Tuning a nanobody against a Ruegeria autoinducer binding protein

The target was an autoinducer binding domain-containing protein from Ruegeria, possibly just one domain of it: MNALSLFTLDLLEQLSLRHDDQERWEFTLDRLAEIGFNALNMLCFTPDTGTIHWVRSSMSKGWLNRYDSEGYAEADPMLAQVQNGKESLYVQAASLNPADGHSDKALGLNYDLEKAGYIHLYSLVVHCPNNEAKLVVLSSN

The starting binder was this 113-residue nanobody: EVQLVESGGGVVQPGGSLRLSCVASRIGLFIPRMAWYRQTPGNQRDWLATIGLFGGTKYADSVKGRFTVSRDNAKNTVYLQMNSLRPEDTALYYCRDETHGYWGQGTLVTVSS

Predicted starting complex, target first:
């Protein structure tokens, strides 16, 4: 509890000293890796319309290419959060039961996440001024 | 509702180049997966290229190495750069929102001497 609080305060302080977006991104990734996270996805959107403004990911290029080529965005429950207003979500890779009526793309995404090394995925919507929000997704193995 | 507007078509000689653009008309709308297709009279629309949420691309064998799809998220625009054009590339070119299934109206490309 105290160690996590100190980690969070130090991260916020060190980010406040950096103005370069790439430097802030890389520093954040390094600090998250210290506590067991192997990837960060961020997606900026307008909550009222669900319009996505930008996306950034630290996941492997090979996995992101496969995600795109298989069309997994169409079945991604974390992109659905942008539309349905759900504030947080946990996804475990390779956990969906094929008998539960999931689409082929939903099953494919869920099992390919395991193969790509992203086993536990945690998302949170962070609301910002000016009707903006960020979907923040952390993953671990 | 998404409205897609293609532009950049025209007449070009064999070996020439064109760049097509596709703009999603709703302000601020980002479409995770976009594709280019083409159609000649009497035929089905042929898939050419796809670009995804993270910029991953895929191409039909008939255009690989000659055509390049890219996107500019700030302009909400997807491009198709077409190089080394051949008469058989003459067609009506469409962009498609692969996420929601919407089609643009098309832009005509004619490759002829």
């Amino acid at each position: 509890m105290n160690a996590l609080s100190l980690f969070t305060l130090d991260l916020l302080e060190q980010l406040s000293l950096r103005h370069d977006d790439q430097e802030r991104w890389e520093f954040t990734l390094d600090r998250l890796a210290e506590i067991g996270f192997n990837a960060l996805n961020m997606l900026c959107f307008t909550p009222d319309t669900g319009t996505i403004h930008w996306v950034r990911s630290s996941m492997s290029k090979g996995w992101l290419n496969r995600y795109d080529s298989e069309g997994y965005a169409e079945a991604d429950p974390m992109l659905a959060q942008v539309q349905n207003g759900k504030e947080s979500l946990y996804v475990q890779a390779a956990s969906l039961n094929p008998a539960d009526g999931h689409s082929d793309k939903a099953l494919g995404l869920n099992y390919d996440l395991e193969k790509a090394g992203y086993i536990h995925l945690y998302s949170l919507v962070v609301h910002c001024p000016n009707n903006e929000a960020k979907l923040v997704v952390l993953s671990s193995n | 509702e998404v409205q897609l507007v293609e532009s950049g078509g025209g007449v070009v000689q064999p070996g020439g180049s064109l760049r097509l653009s596709c703009v999603a008309s709703r302000i601020g709308l980002f479409i995770p997966r976009m594709a280019w297709y083409r159609q000649t009279p009497g035929n089905q629309r042929d898939w050419l290229a796809t670009i995804g949420l993270f910029g991953g691309t895929k191409y039909a064998d008939s255009v690989k190495g000659r055509f390049t799809v890219s996107r500019d998220n700030a302009k909400n625009t997807v491009y198709l750069q077409m190089n080394s054009l051949r008469p058989e590339d003459t067609a009506l070119y469409y962009c498609r929102d692969e996420t929601h299934g919407y089609w643009g109206q098309g832009t005509l490309v004619t490759v002829s001497s």

The site spanned helices, strands and loops of the target. From the nanobody's CDR1 loop, F30 rested on target I52, P32 lay against target A73, and R33 formed a salt bridge with target E74. In CDR2, the backbone from L53 to G56 hydrogen-bonded to target D68, while F54 nestled among target V55, S57, L64 and Y67.

Numbering is sequential along each chain, and residues belong to the binder unless marked as the target's. All structures were predicted, and the effect of each change was judged from a model's score for the interface, with nothing measured experimentally. Each candidate was made from the incumbent, the best design so far, and compared with it.

1. L29P, in CDR1, was about level with the starting design by the score. Leucine had no consistent contact, and proline only grazed target G50 and Q83. The starting design stayed.

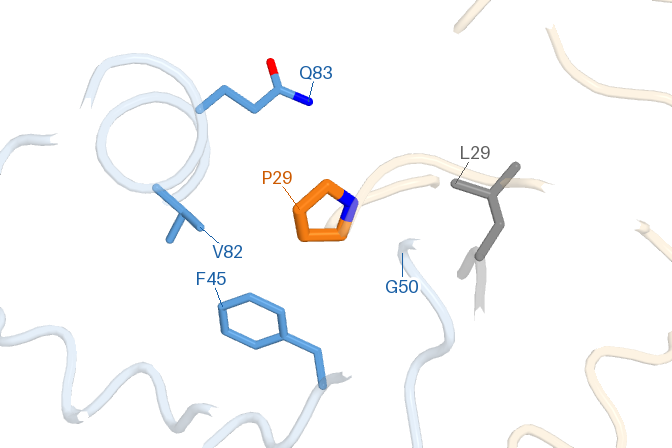
L29P near target G50 and Q83, with the old binder overlaid on the new pose, the old side chain gray, the new one orange and target residues blue. Only one of the repeated predictions is pictured each time, with dashes for its possible hydrogen bonds; only those that persist from model to model count as bonds in the text.

2. R33L in CDR1 and G52D in CDR2 made a candidate that was far inferior by the score. R33 had paired with target E74 and G52 had sat just beside target D68, but the new binder could not be placed reliably. Losing a salt bridge and setting an acid next to an acid were both plausible causes.

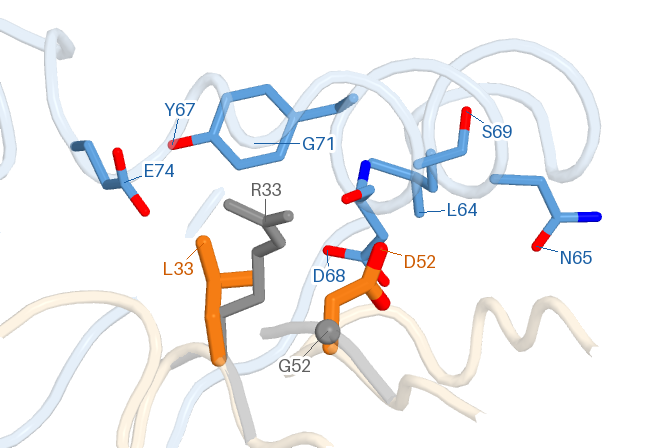
R33L and G52D overlaid on the earlier pose, near target D68, G71 and E74.

3. L29F proved far superior by the score and became the incumbent. Where leucine had lacked a stable contact, phenylalanine merely brushed target T49, G50 and Q83. Its neighbor F30, however, gained packing against target L79, V82 and Q83, while L53 left target L79. The ring may have helped indirectly, by settling the loop so that F30 fitted better.

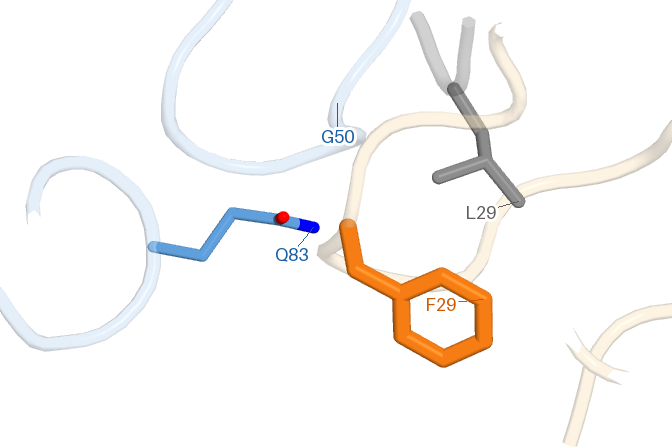
L29F beside target G50 and Q83, with the old binder overlaid on the new pose.

4. With P32F in CDR1 and H100N in CDR3, the candidate was superior by the score, and both changes were carried forward. F32 kept proline's contact with target A73 and also reached target I52 and L79, a nonpolar surface suited to an aromatic ring. Position 100 had no steady contact either way. Target E74 gained packing from R33 and a hydrogen bond from T99, while F30 lost target L79 and L53 lost target Y67. The contacts offered a rationale for F32, but neither change was tested alone.

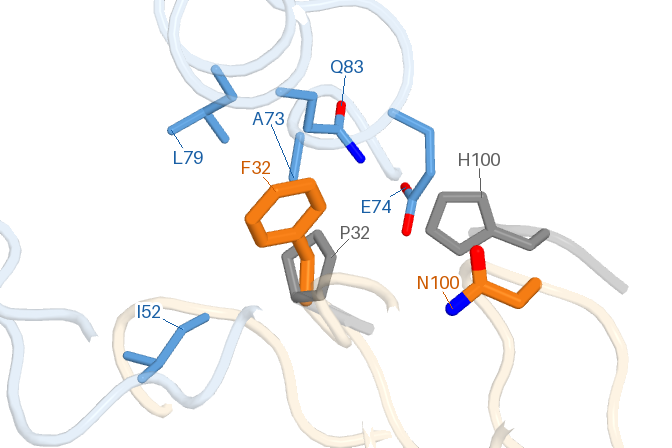
P32F and H100N with target I52, A73, E74 and L79.

5. G52N came out far inferior by the score. Glycine had lightly touched target D68, and with asparagine the model found no dependable placement. Since asparagine is neutral, the position probably needed glycine's small size or backbone freedom.

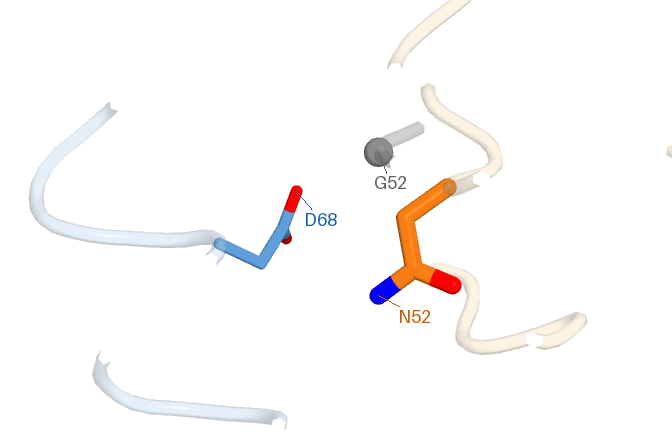
G52N beside target D68.

6. Changing CDR1 with F30R left the candidate far inferior by the score. Phenylalanine had lain against target F45, G50, I52, V82 and Q83. Arginine added a hydrogen bond to target Q83 but gave up target F45 and I52. The polar bond apparently could not replace the fit of a ring in a largely hydrophobic patch.

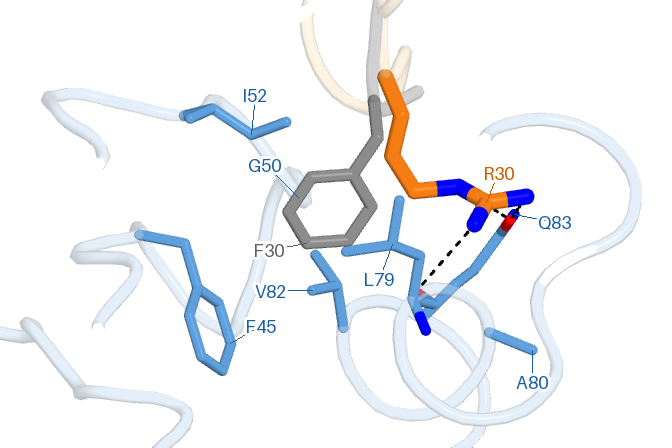
F30R among target F45, I52, V82 and Q83.

7. By the score, T99L in CDR3 was far inferior. Threonine had both touched and hydrogen-bonded to target E74. Leucine, which has no hydroxyl, kept only the touch, and R33 also lost its packing there. A new contact between I27 and target T49 evidently did not compensate.

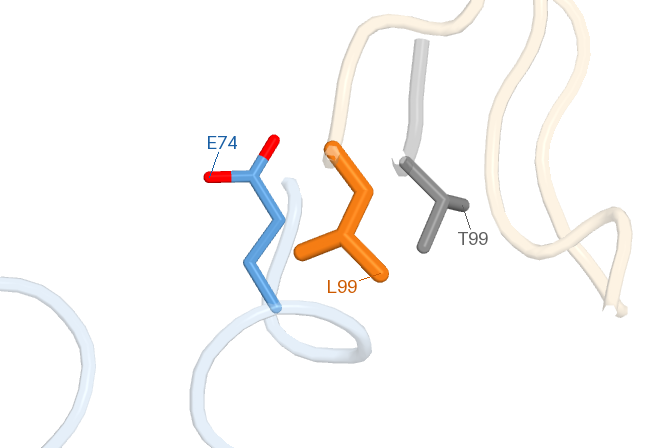
T99L beside target E74.

8. T99Y was inferior by the score. Tyrosine leaned on target A73 and E74 but did not reproduce threonine's hydrogen bond, perhaps because its hydroxyl sits much farther out. Despite some new contacts elsewhere, F32 lost target A73, and E98 came near the similarly charged target E74.

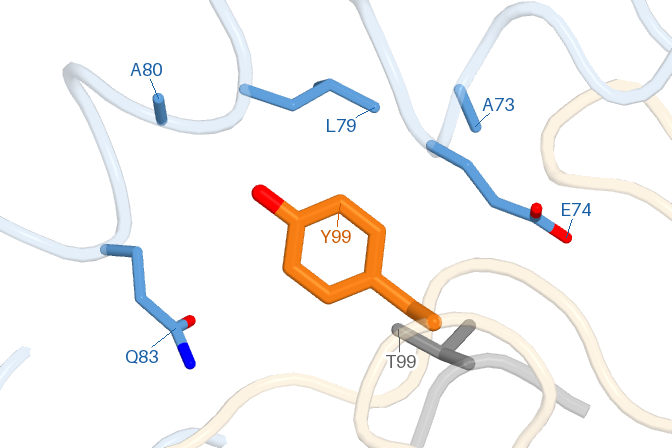
T99Y with target A73, E74 and L79.

9. The G52E candidate was inferior by the score. Glutamate pressed against target D68, which glycine had only skimmed, putting two acids together. K58 gained a hydrogen bond to the backbone of target S69, but the bonds from L53 to target D68 and from T99 to target E74 disappeared. The contacts did not explain why glutamate cost less than asparagine.

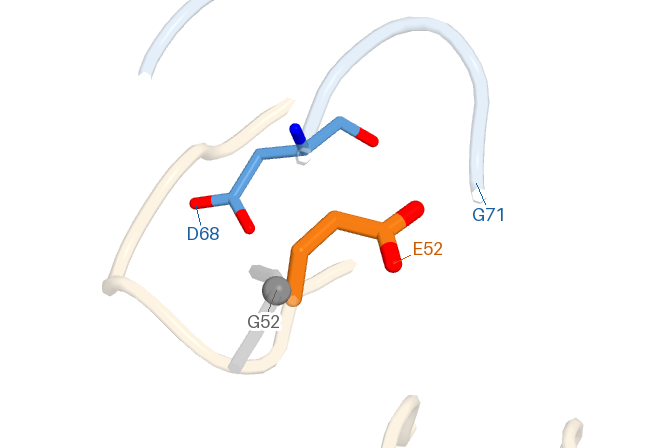
G52E near target D68 and G71.

10. G55R, in CDR2, left the score essentially unchanged and was not kept. Both residues hydrogen-bonded to target D68 through the backbone, which probably explained the tolerance for a long side chain. A new bond from R26 to the backbone of target G50 brought no evident advantage.

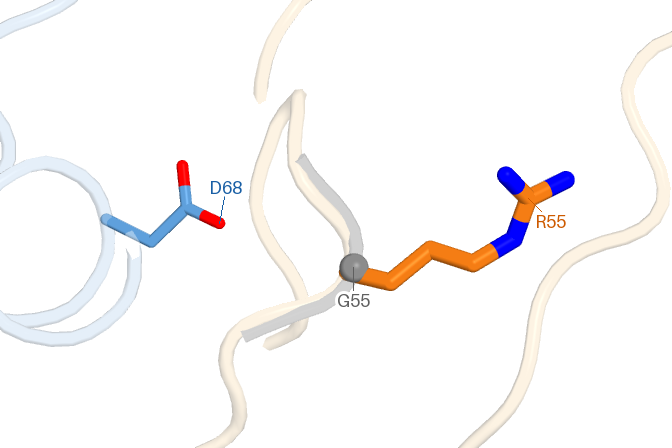
G55R beside target D68.

11. L53I, also in CDR2, roughly tied with the incumbent by the score. Isoleucine preserved the backbone bond to target D68 and added packing against target V55 and L79. The extra contact did not translate into a gain, so leucine stayed.

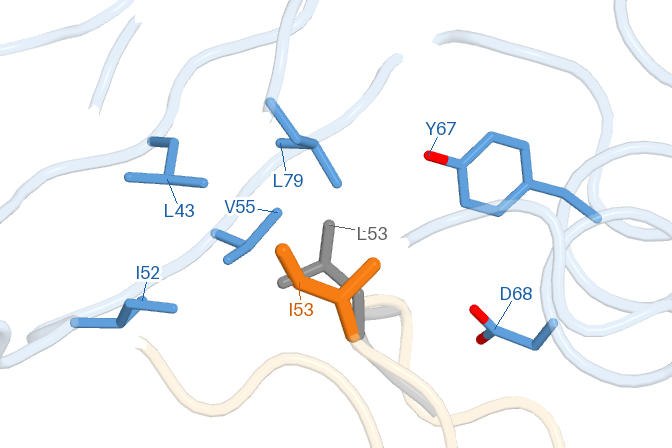
L53I among target V55, D68 and L79.

12. Together, G28F in CDR1 and T99R were far inferior by the score. Position 28 went from grazing target T49 to sharing a backbone hydrogen bond with it, and framework residue N73 met target I52. R99 still touched target E74 but hydrogen-bonded to target Q83 instead. That fitted the earlier losses at position 99, although F28 could also have contributed.

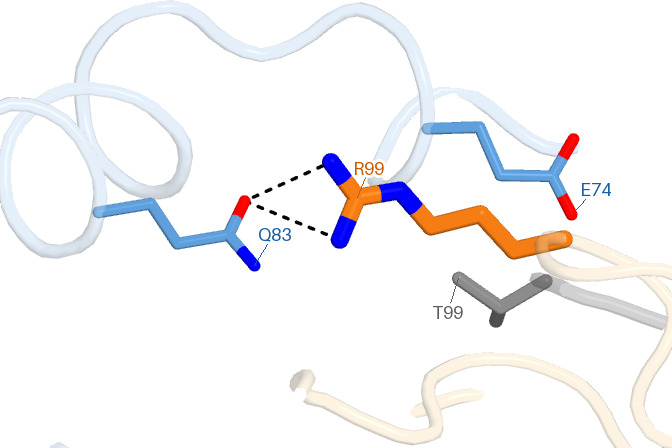
T99R with target E74 and Q83.

13. I31W, in CDR1, turned out far inferior by the score. Isoleucine had made only glancing contact with target I52, and tryptophan did little more with target G50 and I52. These contacts did not explain the drop, though the bulky ring may have disturbed the loop between F30 and F32.

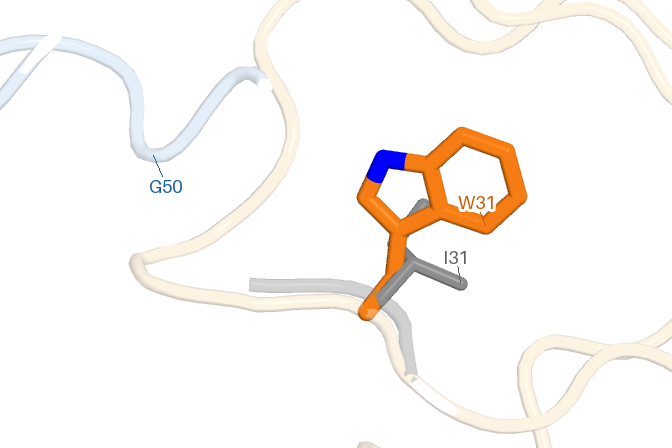
I31W near target G50.

14. Pairing G28S with G56N in CDR2 gave a candidate far inferior by the score. Position 28 traded a light touch on target T49 for a backbone hydrogen bond to target Q83. N56 lay against target N65 and D68 but lacked glycine's backbone bond to the latter. F30 also lost target F45, G50 and V82. Both loops were affected, and neither change could be blamed alone.

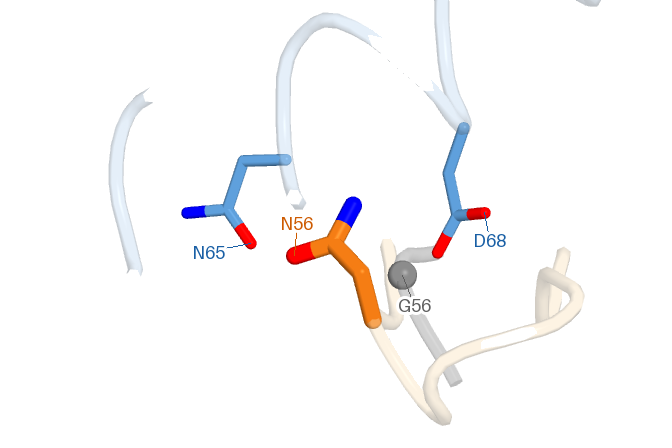
G56N beside target N65 and D68.

15. G28R was superior by the score and joined the incumbent. Arginine, like glycine, only brushed target T49, so its own contacts left the gain unexplained. N73 came to rest on target I52, which may have helped, although that contact had also appeared in candidate 12.

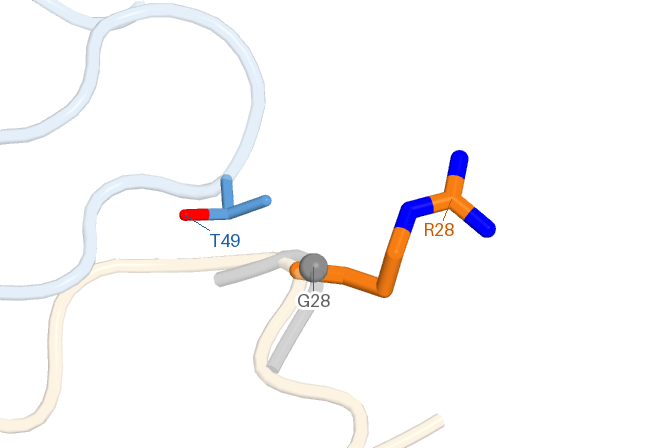
G28R near target T49.

16. With I31M, the score was about the same, and the incumbent stood. Methionine skimmed target I52 as isoleucine had, and its flexible chain was presumably easier to accommodate than tryptophan.

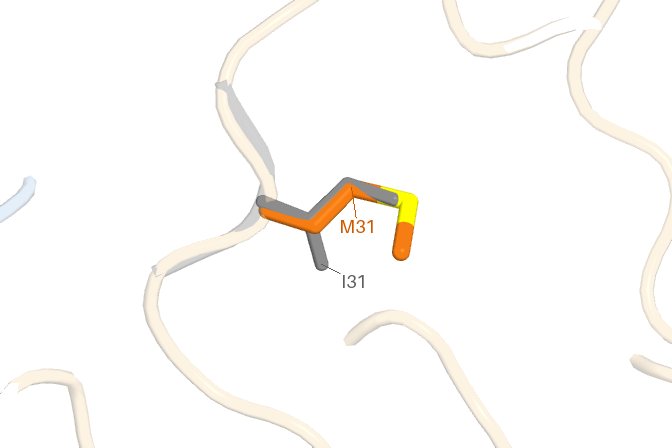
I31M, with no target residue close enough to be drawn.

The best design was candidate 15, which carried G28R, L29F, P32F and H100N. It was far superior to the start by the score, and its interface was predicted with confidence.

Final sequence: EVQLVESGGGVVQPGGSLRLSCVASRIRFFIFRMAWYRQTPGNQRDWLATIGLFGGTKYADSVKGRFTVSRDNAKNTVYLQMNSLRPEDTALYYCRDETNGYWGQGTLVTVSS

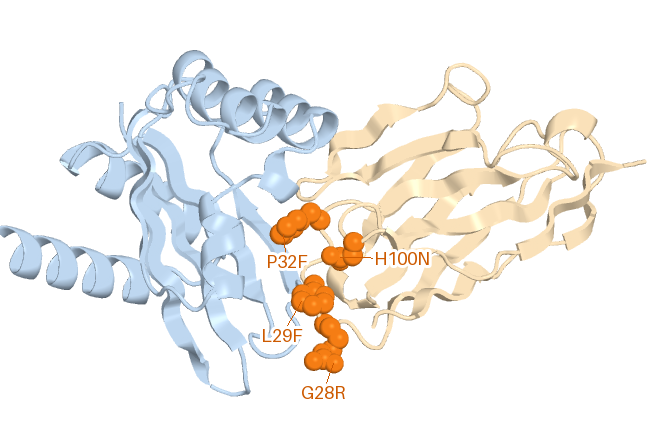
The final complex, with the target pale blue, the binder pale orange and the changed side chains as orange spheres.

Against this target, the predictions favored an aromatic CDR1. F30 covered the hydrophobic patch around target L43, F45, I52 and V82, and F32 spanned target I52, A73 and L79. Phenylalanine at 29 and arginine at 28 were also preferred, apparently for indirect reasons. In CDR2, F54 supplied another ring against target V55, L64 and Y67, though it was never varied.

The favored designs also gave polar partners to two target acids. Target D68 took backbone hydrogen bonds from binder residues 53 to 56, with glycine preferred at 52 and the safer choice at 56. Target E74 took a salt bridge from R33 and a hydrogen bond from the short side chain of T99. The predictions tolerated L53I, G55R and I31M, but argued against arginine at 30, tryptophan at 31, acids or amides at 52, and larger residues at 99 that gave up the bond to target E74.